Substitutions in an antibody Fv against tubulin-specific chaperone A

The target was tubulin-specific chaperone A from the spider Araneus ventricosus, or possibly one domain of it. The site was a largely helical surface, with hydrophobic side chains set among polar and charged ones. All structures here were computed, and every statement about binding was inferred from them, with nothing measured.

Target sequence: MTSETEITTLNRKRGNIKSQITKLANAVMDKAEHSIPKLQAQLDVVSKLQEKFELLKNDYYKITNQTEFAEVESSLDSVEDDLLN

Starting Fv: VH: EVQLVQSGAEVKKPGSSVKVSCKASGGSSFDYAYNWVRQAPGQGLEWMGGILKFIDVVNYAQKFQGRVTITADESTSTAYMELSSLRSEDTAVYFCARDQLLPFKYRYIWGQGTMVTVSS VL: QSVLTQPPSASGTPGLRVTISCSGSSSYIALFHLNWYQHLPGTAPKLLIHSNRPISSGVPDRFSGSKSGTSASLAISGLQSEDEADYYCAAGFALLAFDVFGGGTKLTVL

Predicted structure:
């Protein structure tokens, strides 16, 4: 029950981030002649969404089973190794 | 070390559809965004669309709206691109590419390409 | 239509410096992640420059990027025969799941 309630909350947050990113992508792709200040403000919102996106991913991984956690942690470590090379 | 392995070459007739797969394999395959890019003979690279699979965000180039469908299966680390109503102009090499999402952790890797030939 | 414009060809002399330009709207050049790709015929494209900085892994230091206003440039110093390839600028943002490519420049080394 508690884990199912937490998953429902995280799915709602994921849906909100998806909706915001979709709207920003449409706005950015449809208007080549946006003013620089307006587009800058939109991209600043995207940068803040990046932080929320990473927190959401971590929260999902915390409430999945231990096998999925181990696989996710191994994947993250391997990505970091690739980047450092 | 992550590699992107694409499905093999295909020969298709006009009016049909093609679905190309792109599997992340080797080492860890944690992916953020996949892009599909094609190159027709004698032409440059052309972006078709992209997907950010964790939040299921998909965007398409206007030229391909209505004909392209991009999906991903997280459990198999595989992205798909399906192009319908094929024409001879769709003859091209189709590439998938993975882009890192984090500003300081970036690695942009490409699949080997999939030749799709559309002929009568 | 491509919103990023590159010259269709460029040439340079071994050992010297060559630049390849990419022009577009100020939104695409100034605000998005501007990348450069090398594409050798028969191979997959290779990322050289991400967000106007060279990728440290597998890319020689002689490749560099710059941008100003509505223009960006890829510079290759100490030009070598193996640098003969097609070069593409691209602008995008990974979180938005989109990317836009220039028309490409065929570089000949003579």

Numbering runs sequentially along each chain and follows no antibody scheme. In the starting model, heavy-chain CDR-H2 lay against target Ile21, Phe53 and their neighbours. Light-chain CDR-L3 stretched from target Phe53 across Leu24 and Val46 to Met29, and CDR-L1 covered the area around target Leu39 and Leu43. Each mutant was compared with the working design, the best one up to that point.

The first mutant had leucine in place of heavy-chain Phe54, a CDR-H2 residue that lay against target Phe53, Leu56, Lys57 and Tyr60 and made a backbone hydrogen bond to target Arg14. The substitution was a predicted loss for binding and was dropped. No reliable pose emerged, but since leucine is also hydrophobic, the ring's size or flatness probably mattered.

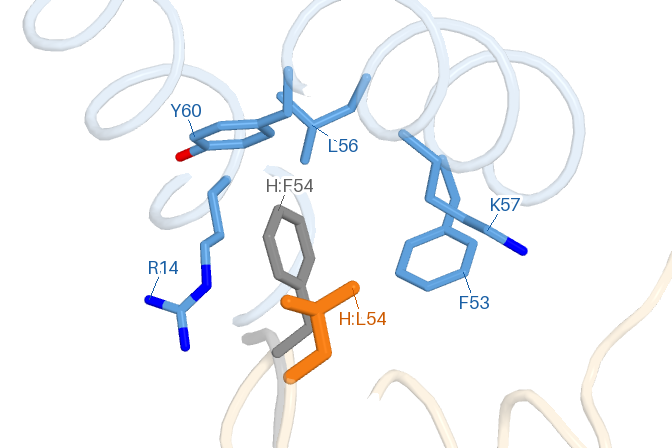
Leucine (orange) in place of heavy-chain Phe54 (gray), with target Arg14, Phe53, Leu56, Lys57 and Tyr60 in blue. Throughout, dashed lines are the polar contacts of just the one model drawn; a bond that most other predictions lack is treated as absent in the text.

Next came threonine in place of the same heavy-chain Phe54, with asparagine in place of heavy-chain Leu102, which grazed target Glu54 from CDR-H3. Due to this pair, the modelled interaction was undermined, and neither was kept. The Fv could not be placed with confidence. A small polar residue would presumably cover little of the ring's patch, though the asparagine may have contributed.

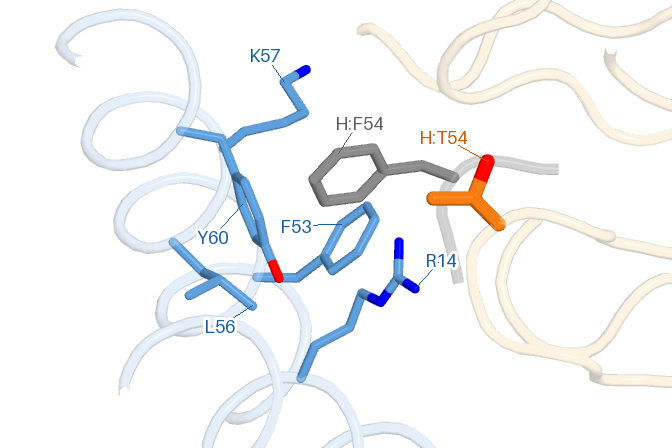
Threonine in place of heavy-chain Phe54, with target Arg14, Phe53, Leu56, Lys57 and Tyr60.

Proline was then put in place of heavy-chain Leu101, a CDR-H3 residue resting on target Phe53. The predicted interface was plausibly as stable as before, and the working design stood. Proline made no lasting contact, and light-chain contacts with target Gln40 and Val28 lapsed, so this leucine seemed dispensable.

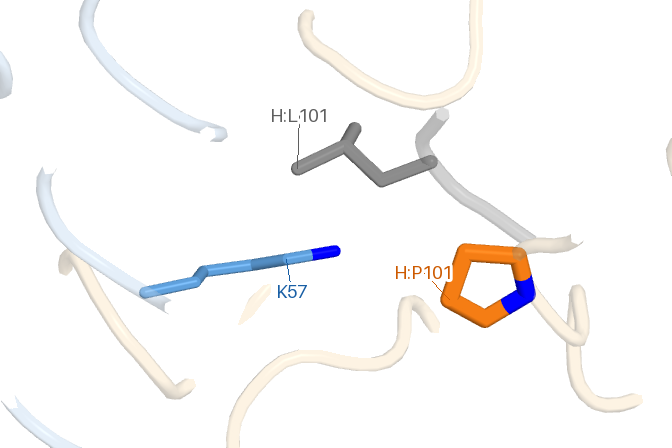
Proline in place of heavy-chain Leu101, with target Lys57 and the old binder overlaid on the new pose.

Aspartate in place of heavy-chain Val57, which touched target Ile21 from CDR-H2, was a computed loss for binding, and valine stayed. There was no trustworthy pose to inspect. A carboxylate beside isoleucine would likely give up water without gaining a polar partner.

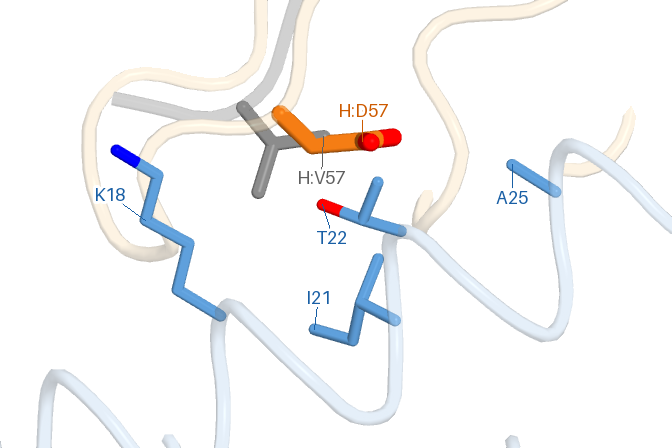
Aspartate in place of heavy-chain Val57, overlaid on the earlier pose, with target Lys18, Ile21, Thr22 and Ala25.

Another mutant combined threonine in place of heavy-chain Leu101, beside target Phe53, with tyrosine in place of light-chain Leu95, which sat among target Ile21, Leu49, Gln50 and Phe53. These substitutions undermined the predicted interaction and were discarded. The pose was uncertain. Because heavy-chain position 101 had tolerated proline, suspicion fell on the tyrosine, perhaps too long and polar for that spot, but it was not tested alone.

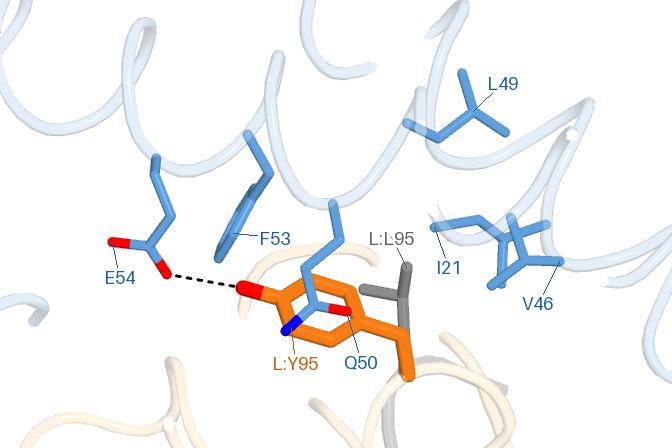
Tyrosine in place of light-chain Leu95, with target Ile21, Val46, Leu49, Gln50 and Phe53.

Phenylalanine in place of heavy-chain Ile55, which met target Ile21 and Phe53, came with tyrosine in place of light-chain Phe98, which met target Val28 and Met29. The modelled interface afterwards was plausibly more stable, and this became the working design. The new CDR-H2 ring kept the isoleucine's partners and added target Arg14, Ile17 and Lys18, while the tyrosine retained only Met29. Heavy-chain Phe54 also settled against target Arg14, and heavy-chain Leu52 left target Phe53. Long basic side chains offer a ring useful hydrocarbon surface, so broader packing was a likely cause, although neither substitution was isolated.

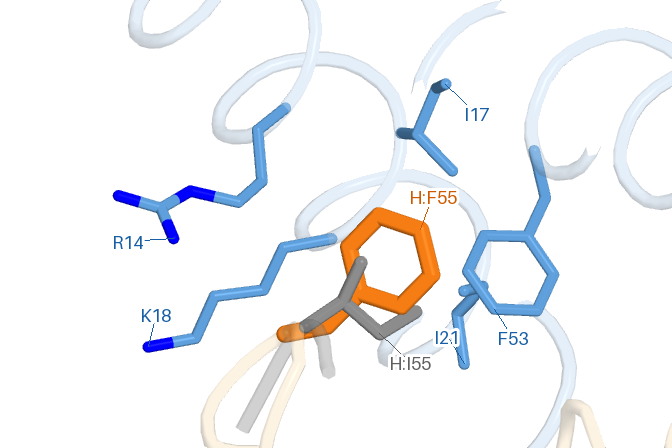
Phenylalanine in place of heavy-chain Ile55, with target Arg14, Ile17, Lys18, Ile21 and Phe53.

Serine went in place of heavy-chain Asp31, a CDR-H1 residue that leaned on target Phe53 and Lys57 and formed a salt bridge with the lysine. This was predicted to be binding-neutral and was not adopted. Serine held no steady contact, and a shift in pose brought light-chain Ala30 onto target Leu39. The salt bridge may have been worth little, as is common near solvent.

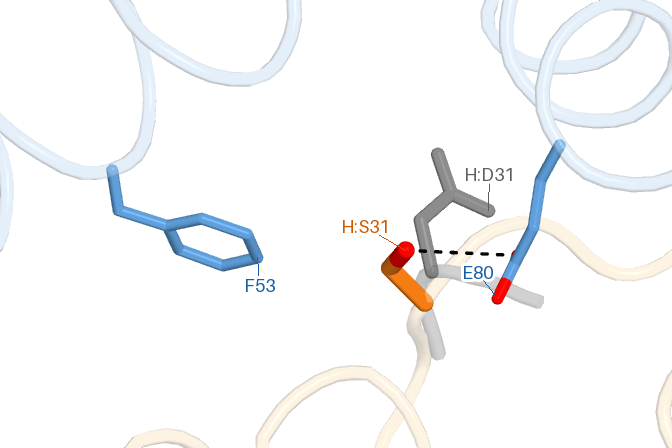
Serine in place of heavy-chain Asp31, with target Phe53 and Glu80 and the old binder overlaid on the new pose.

The next mutant had phenylalanine in place of light-chain Ala94, a CDR-L3 residue with no consistent target partner. Due to this substitution, the computed interaction was reinforced, and it joined the working design. The ring reached target Phe53, the pose adjusted, and heavy-chain Leu101 picked up target Gln50. Aromatic packing across a gap too wide for a methyl group was the likely explanation.

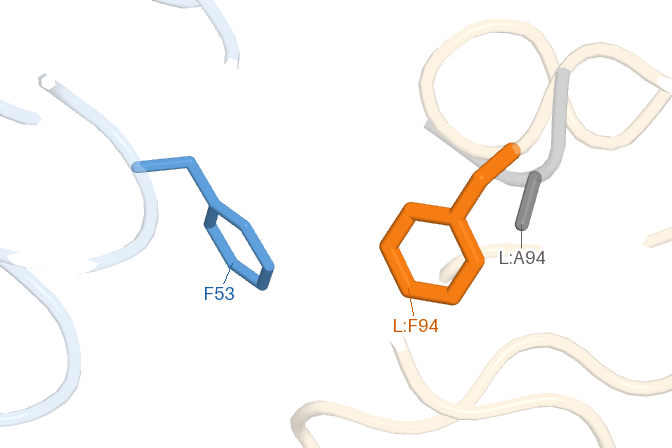
Phenylalanine in place of light-chain Ala94, with target Phe53 and the old binder overlaid on the new pose.

Three light-chain substitutions followed: alanine in place of Ser27, which brushed target His34 and Leu39; valine in place of Phe93, which lay on target Leu24 and Val46; and threonine in place of Leu96, which touched target Ala25. The predicted interface was plausibly far less stable, and all were dropped. In the altered pose, valine met target Val28 instead, threonine kept Ala25 and alanine still grazed Leu39. Contacts elsewhere with target Tyr61 and Gln50 disappeared. Withdrawing the ring from its hydrophobic patch may have been costly, but its share could not be separated.

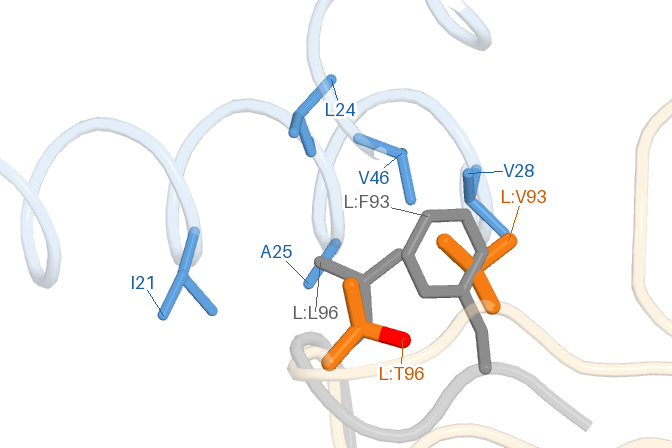
Valine and threonine in place of light-chain Phe93 and Leu96, with target Leu24, Ala25, Val28 and Val46 and the old binder overlaid on the new pose.

Aspartate in place of heavy-chain Phe55, the ring spanning target Arg14, Ile17, Lys18, Ile21 and Phe53, was paired with lysine in place of heavy-chain Arg98, which had no regular target contact. The pair was a large predicted loss for binding and was rejected. No convincing pose was found. The basic neighbours apparently could not make a carboxylate worth the lost packing, though the lysine might also have disturbed CDR-H3.

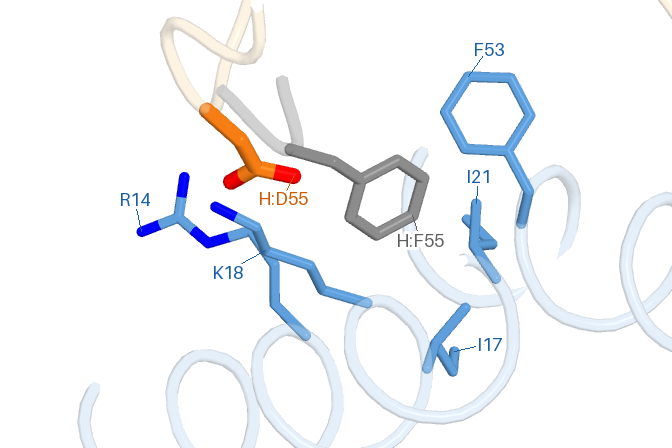
Aspartate in place of heavy-chain Phe55, overlaid on the earlier pose, with target Arg14, Ile17, Lys18, Ile21 and Phe53.

Prolines were put in place of heavy-chain Leu102, which skimmed target Glu54, and light-chain Ser56, which had no stable contact. The modelled interaction was essentially undisturbed, and the working design stood. The heavy-chain proline still skimmed Glu54 and the other remained unengaged. The pose moved, parting heavy-chain Asp31 from target Tyr61 and light-chain Leu95 from target Phe53, but both substituted positions appeared peripheral.

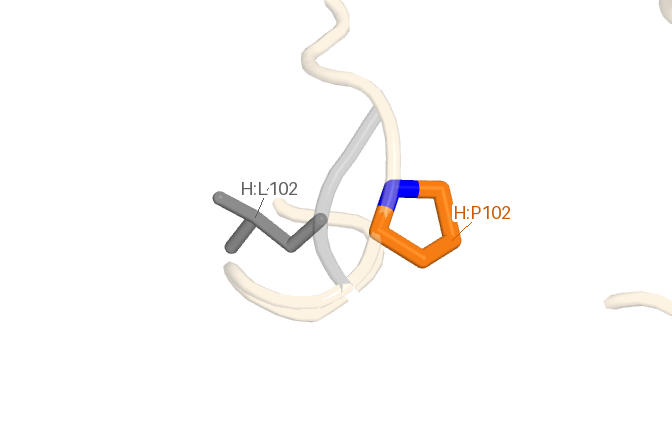
Proline in place of heavy-chain Leu102, with the old binder overlaid on the new pose and no target residue near enough to draw.

Tryptophan in place of heavy-chain Tyr106 and lysine in place of light-chain Ser56 changed residues that lacked steady target contacts. The computed interface was plausibly as stable as before, and neither was retained. Tryptophan just reached target Asp82, lysine found no lasting partner, and a changed pose let light-chain Ser27 hydrogen-bond to target His34. Bulk and charge at the rim seemed to add little.

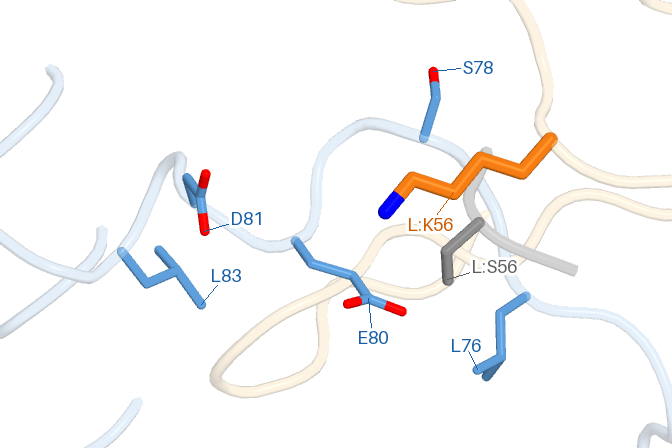
Lysine in place of light-chain Ser56, with target Leu76, Ser78, Glu80, Asp81 and Leu83.

A heavy-chain mutant carried histidine in place of Ser28, isoleucine in place of Phe54 and methionine in place of Tyr106. Only the phenylalanine had consistently engaged the target, at Arg14, Phe53, Leu56, Lys57 and Tyr60. The set was a large computed loss for binding and was discarded. In the shifted pose, isoleucine kept the backbone hydrogen bond to target Arg14 but packed only against target Phe53, and the other new residues stayed unengaged. As with leucine and threonine, the missing ring was the likeliest cause.

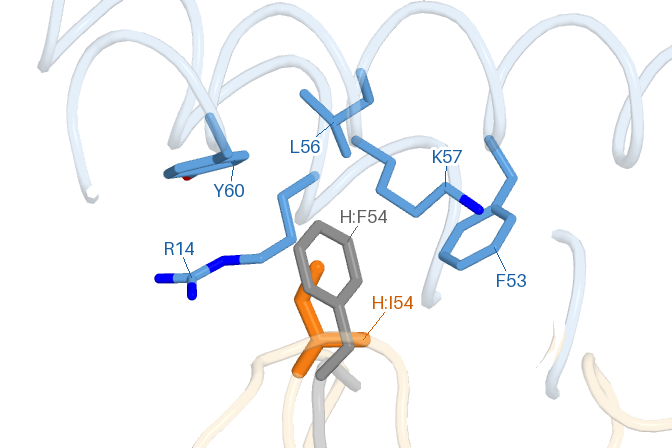
Isoleucine in place of heavy-chain Phe54, with target Arg14, Phe53, Leu56, Lys57 and Tyr60.

Aspartate in place of heavy-chain Phe30, which only brushed target Tyr61, left the predicted interaction undisturbed and was not carried forward. The aspartate grazed target Arg14, and as the pose moved, heavy-chain Asp31 traded its hydrogen bond to target Tyr61 for contact with Phe53. A ring so lightly engaged presumably had little to lose.

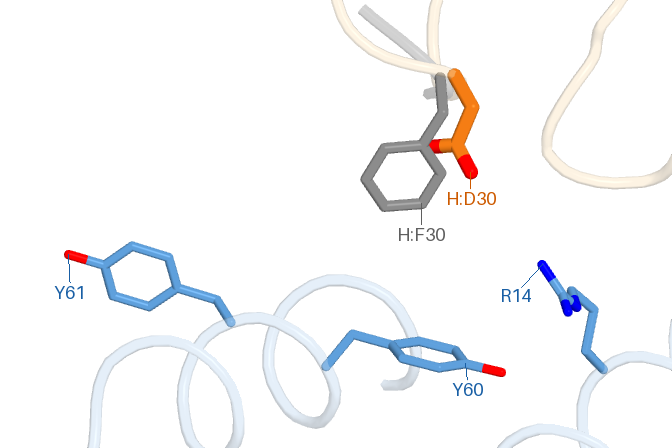
Aspartate in place of heavy-chain Phe30, with target Arg14, Tyr60 and Tyr61.

Glutamate in place of heavy-chain Leu101, then against target Gln50 and Phe53, came with tyrosine in place of light-chain Leu31 and glycine in place of light-chain Phe93. The light-chain leucine had nestled among target Val28, Leu39, Gln42 and Leu43, and the phenylalanine against target Leu24 and Val46. The modelled interface was plausibly much less stable, and none was kept. Without a dependable pose, the added charge, possible crowding by tyrosine and a cavity left by glycine all remained candidate causes.

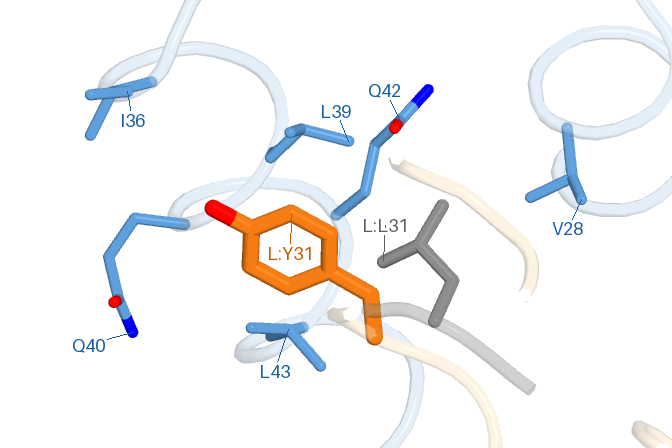
Tyrosine in place of light-chain Leu31, overlaid on the earlier pose, with target Val28, Leu39, Gln42 and Leu43.

Another mutant had arginine in place of heavy-chain Gly26, which lacked a steady partner; alanine in place of heavy-chain Asp56, which made a backbone hydrogen bond to target Lys18; and tryptophan in place of light-chain Phe93, on target Leu24 and Val46. Together they were a predicted loss for binding and were dropped. Yet alanine preserved the hydrogen bond, arginine stayed unengaged, and tryptophan added target Ile21 to the old ring's partners. The contacts did not explain this result.

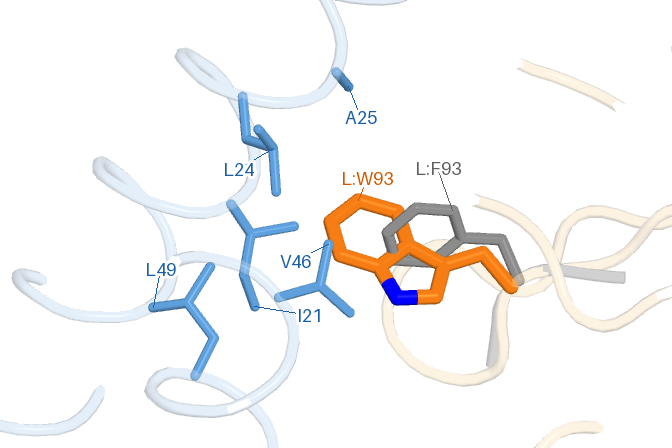
Tryptophan in place of light-chain Phe93, with target Ile21, Leu24 and Val46 and the old binder overlaid on the new pose.

Isoleucine in place of heavy-chain Val57, by now without a steady contact, came with serine in place of heavy-chain Leu101, on target Gln50 and Phe53, and isoleucine in place of light-chain Ala30, which grazed target Leu43. Due to these substitutions, the computed interaction was reinforced, and all entered the working design. In the new pose, heavy-chain Ile57 reached target Ile21, serine hydrogen-bonded to target Gln50, and light-chain Ile30 took over target Leu39 from light-chain Leu31. Longer aliphatic side chains and a hydroxyl facing an amide all made chemical sense, but none could be credited alone.

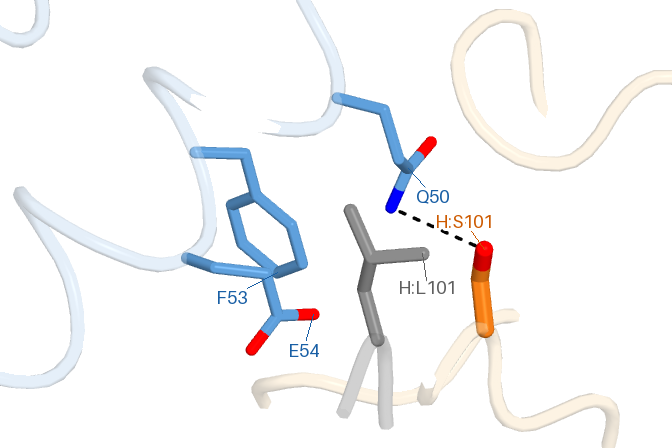
Serine in place of heavy-chain Leu101, with target Gln50, Phe53 and Glu54.

Alanine was put in place of heavy-chain Tyr106, which had no persistent target contact. The predicted interface was plausibly as stable as before, and tyrosine stayed. The pose shifted, with alanine likewise unengaged, suggesting that size mattered little here.

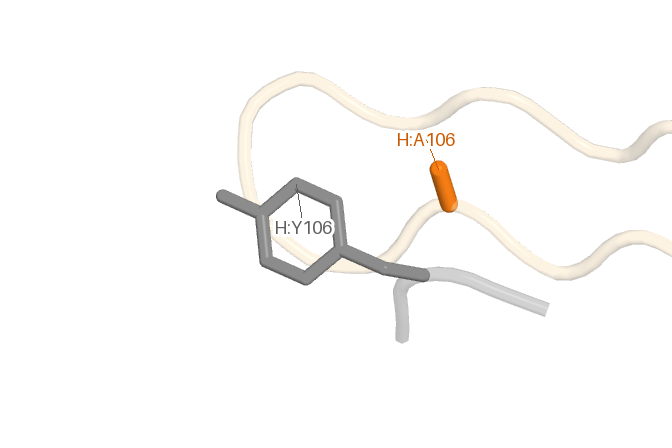
Alanine in place of heavy-chain Tyr106, with the old binder overlaid on the new pose and no target residue near enough to draw.

The best design overall thus carried heavy-chain Phe55, Ile57 and Ser101 with light-chain Ile30, Phe94 and Tyr98. Its predicted binding was far better than that of the starting Fv, although confidence in the modelled interface was only moderate.

Final Fv: VH: EVQLVQSGAEVKKPGSSVKVSCKASGGSSFDYAYNWVRQAPGQGLEWMGGILKFFDIVNYAQKFQGRVTITADESTSTAYMELSSLRSEDTAVYFCARDQSLPFKYRYIWGQGTMVTVSS VL: QSVLTQPPSASGTPGLRVTISCSGSSSYIILFHLNWYQHLPGTAPKLLIHSNRPISSGVPDRFSGSKSGTSASLAISGLQSEDEADYYCAAGFFLLAYDVFGGGTKLTVL

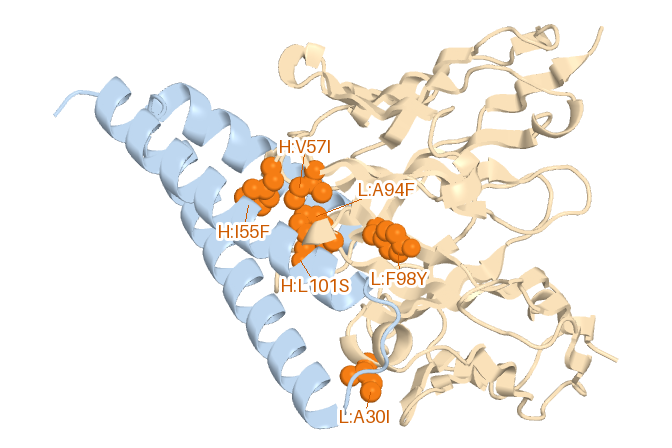
The whole final complex, with the target pale blue, the binder pale orange and the side chains that differ from the start as orange spheres.

The predictions favored a binder that surrounded target Phe53 with aromatic rings: heavy-chain Phe54 extending toward target Leu56 and Tyr60, heavy-chain Phe55 toward target Ile17 and Ile21, and light-chain Phe94 alongside. Single substitutions supported the first and last of these. On the weaker evidence of combined substitutions, they also favored keeping light-chain Phe93 over target Leu24 and Val46, keeping light-chain Leu31 and Leu95, and placing isoleucines at heavy-chain position 57 and light-chain position 30, against target Ile21 and Leu39. Heavy-chain position 101 could be small and polar, with a hydrogen bond to target Gln50.

The changes to avoid, by the same predictions, were smaller nonaromatic residues at heavy-chain position 54, aspartate facing target Ile21 from heavy-chain position 57 and probably 55, and possibly any resizing of light-chain Phe93 or tyrosine in place of those light-chain leucines. Substitutions confined to heavy-chain positions 30, 31, 102 and 106 and light-chain position 56 made little computed difference.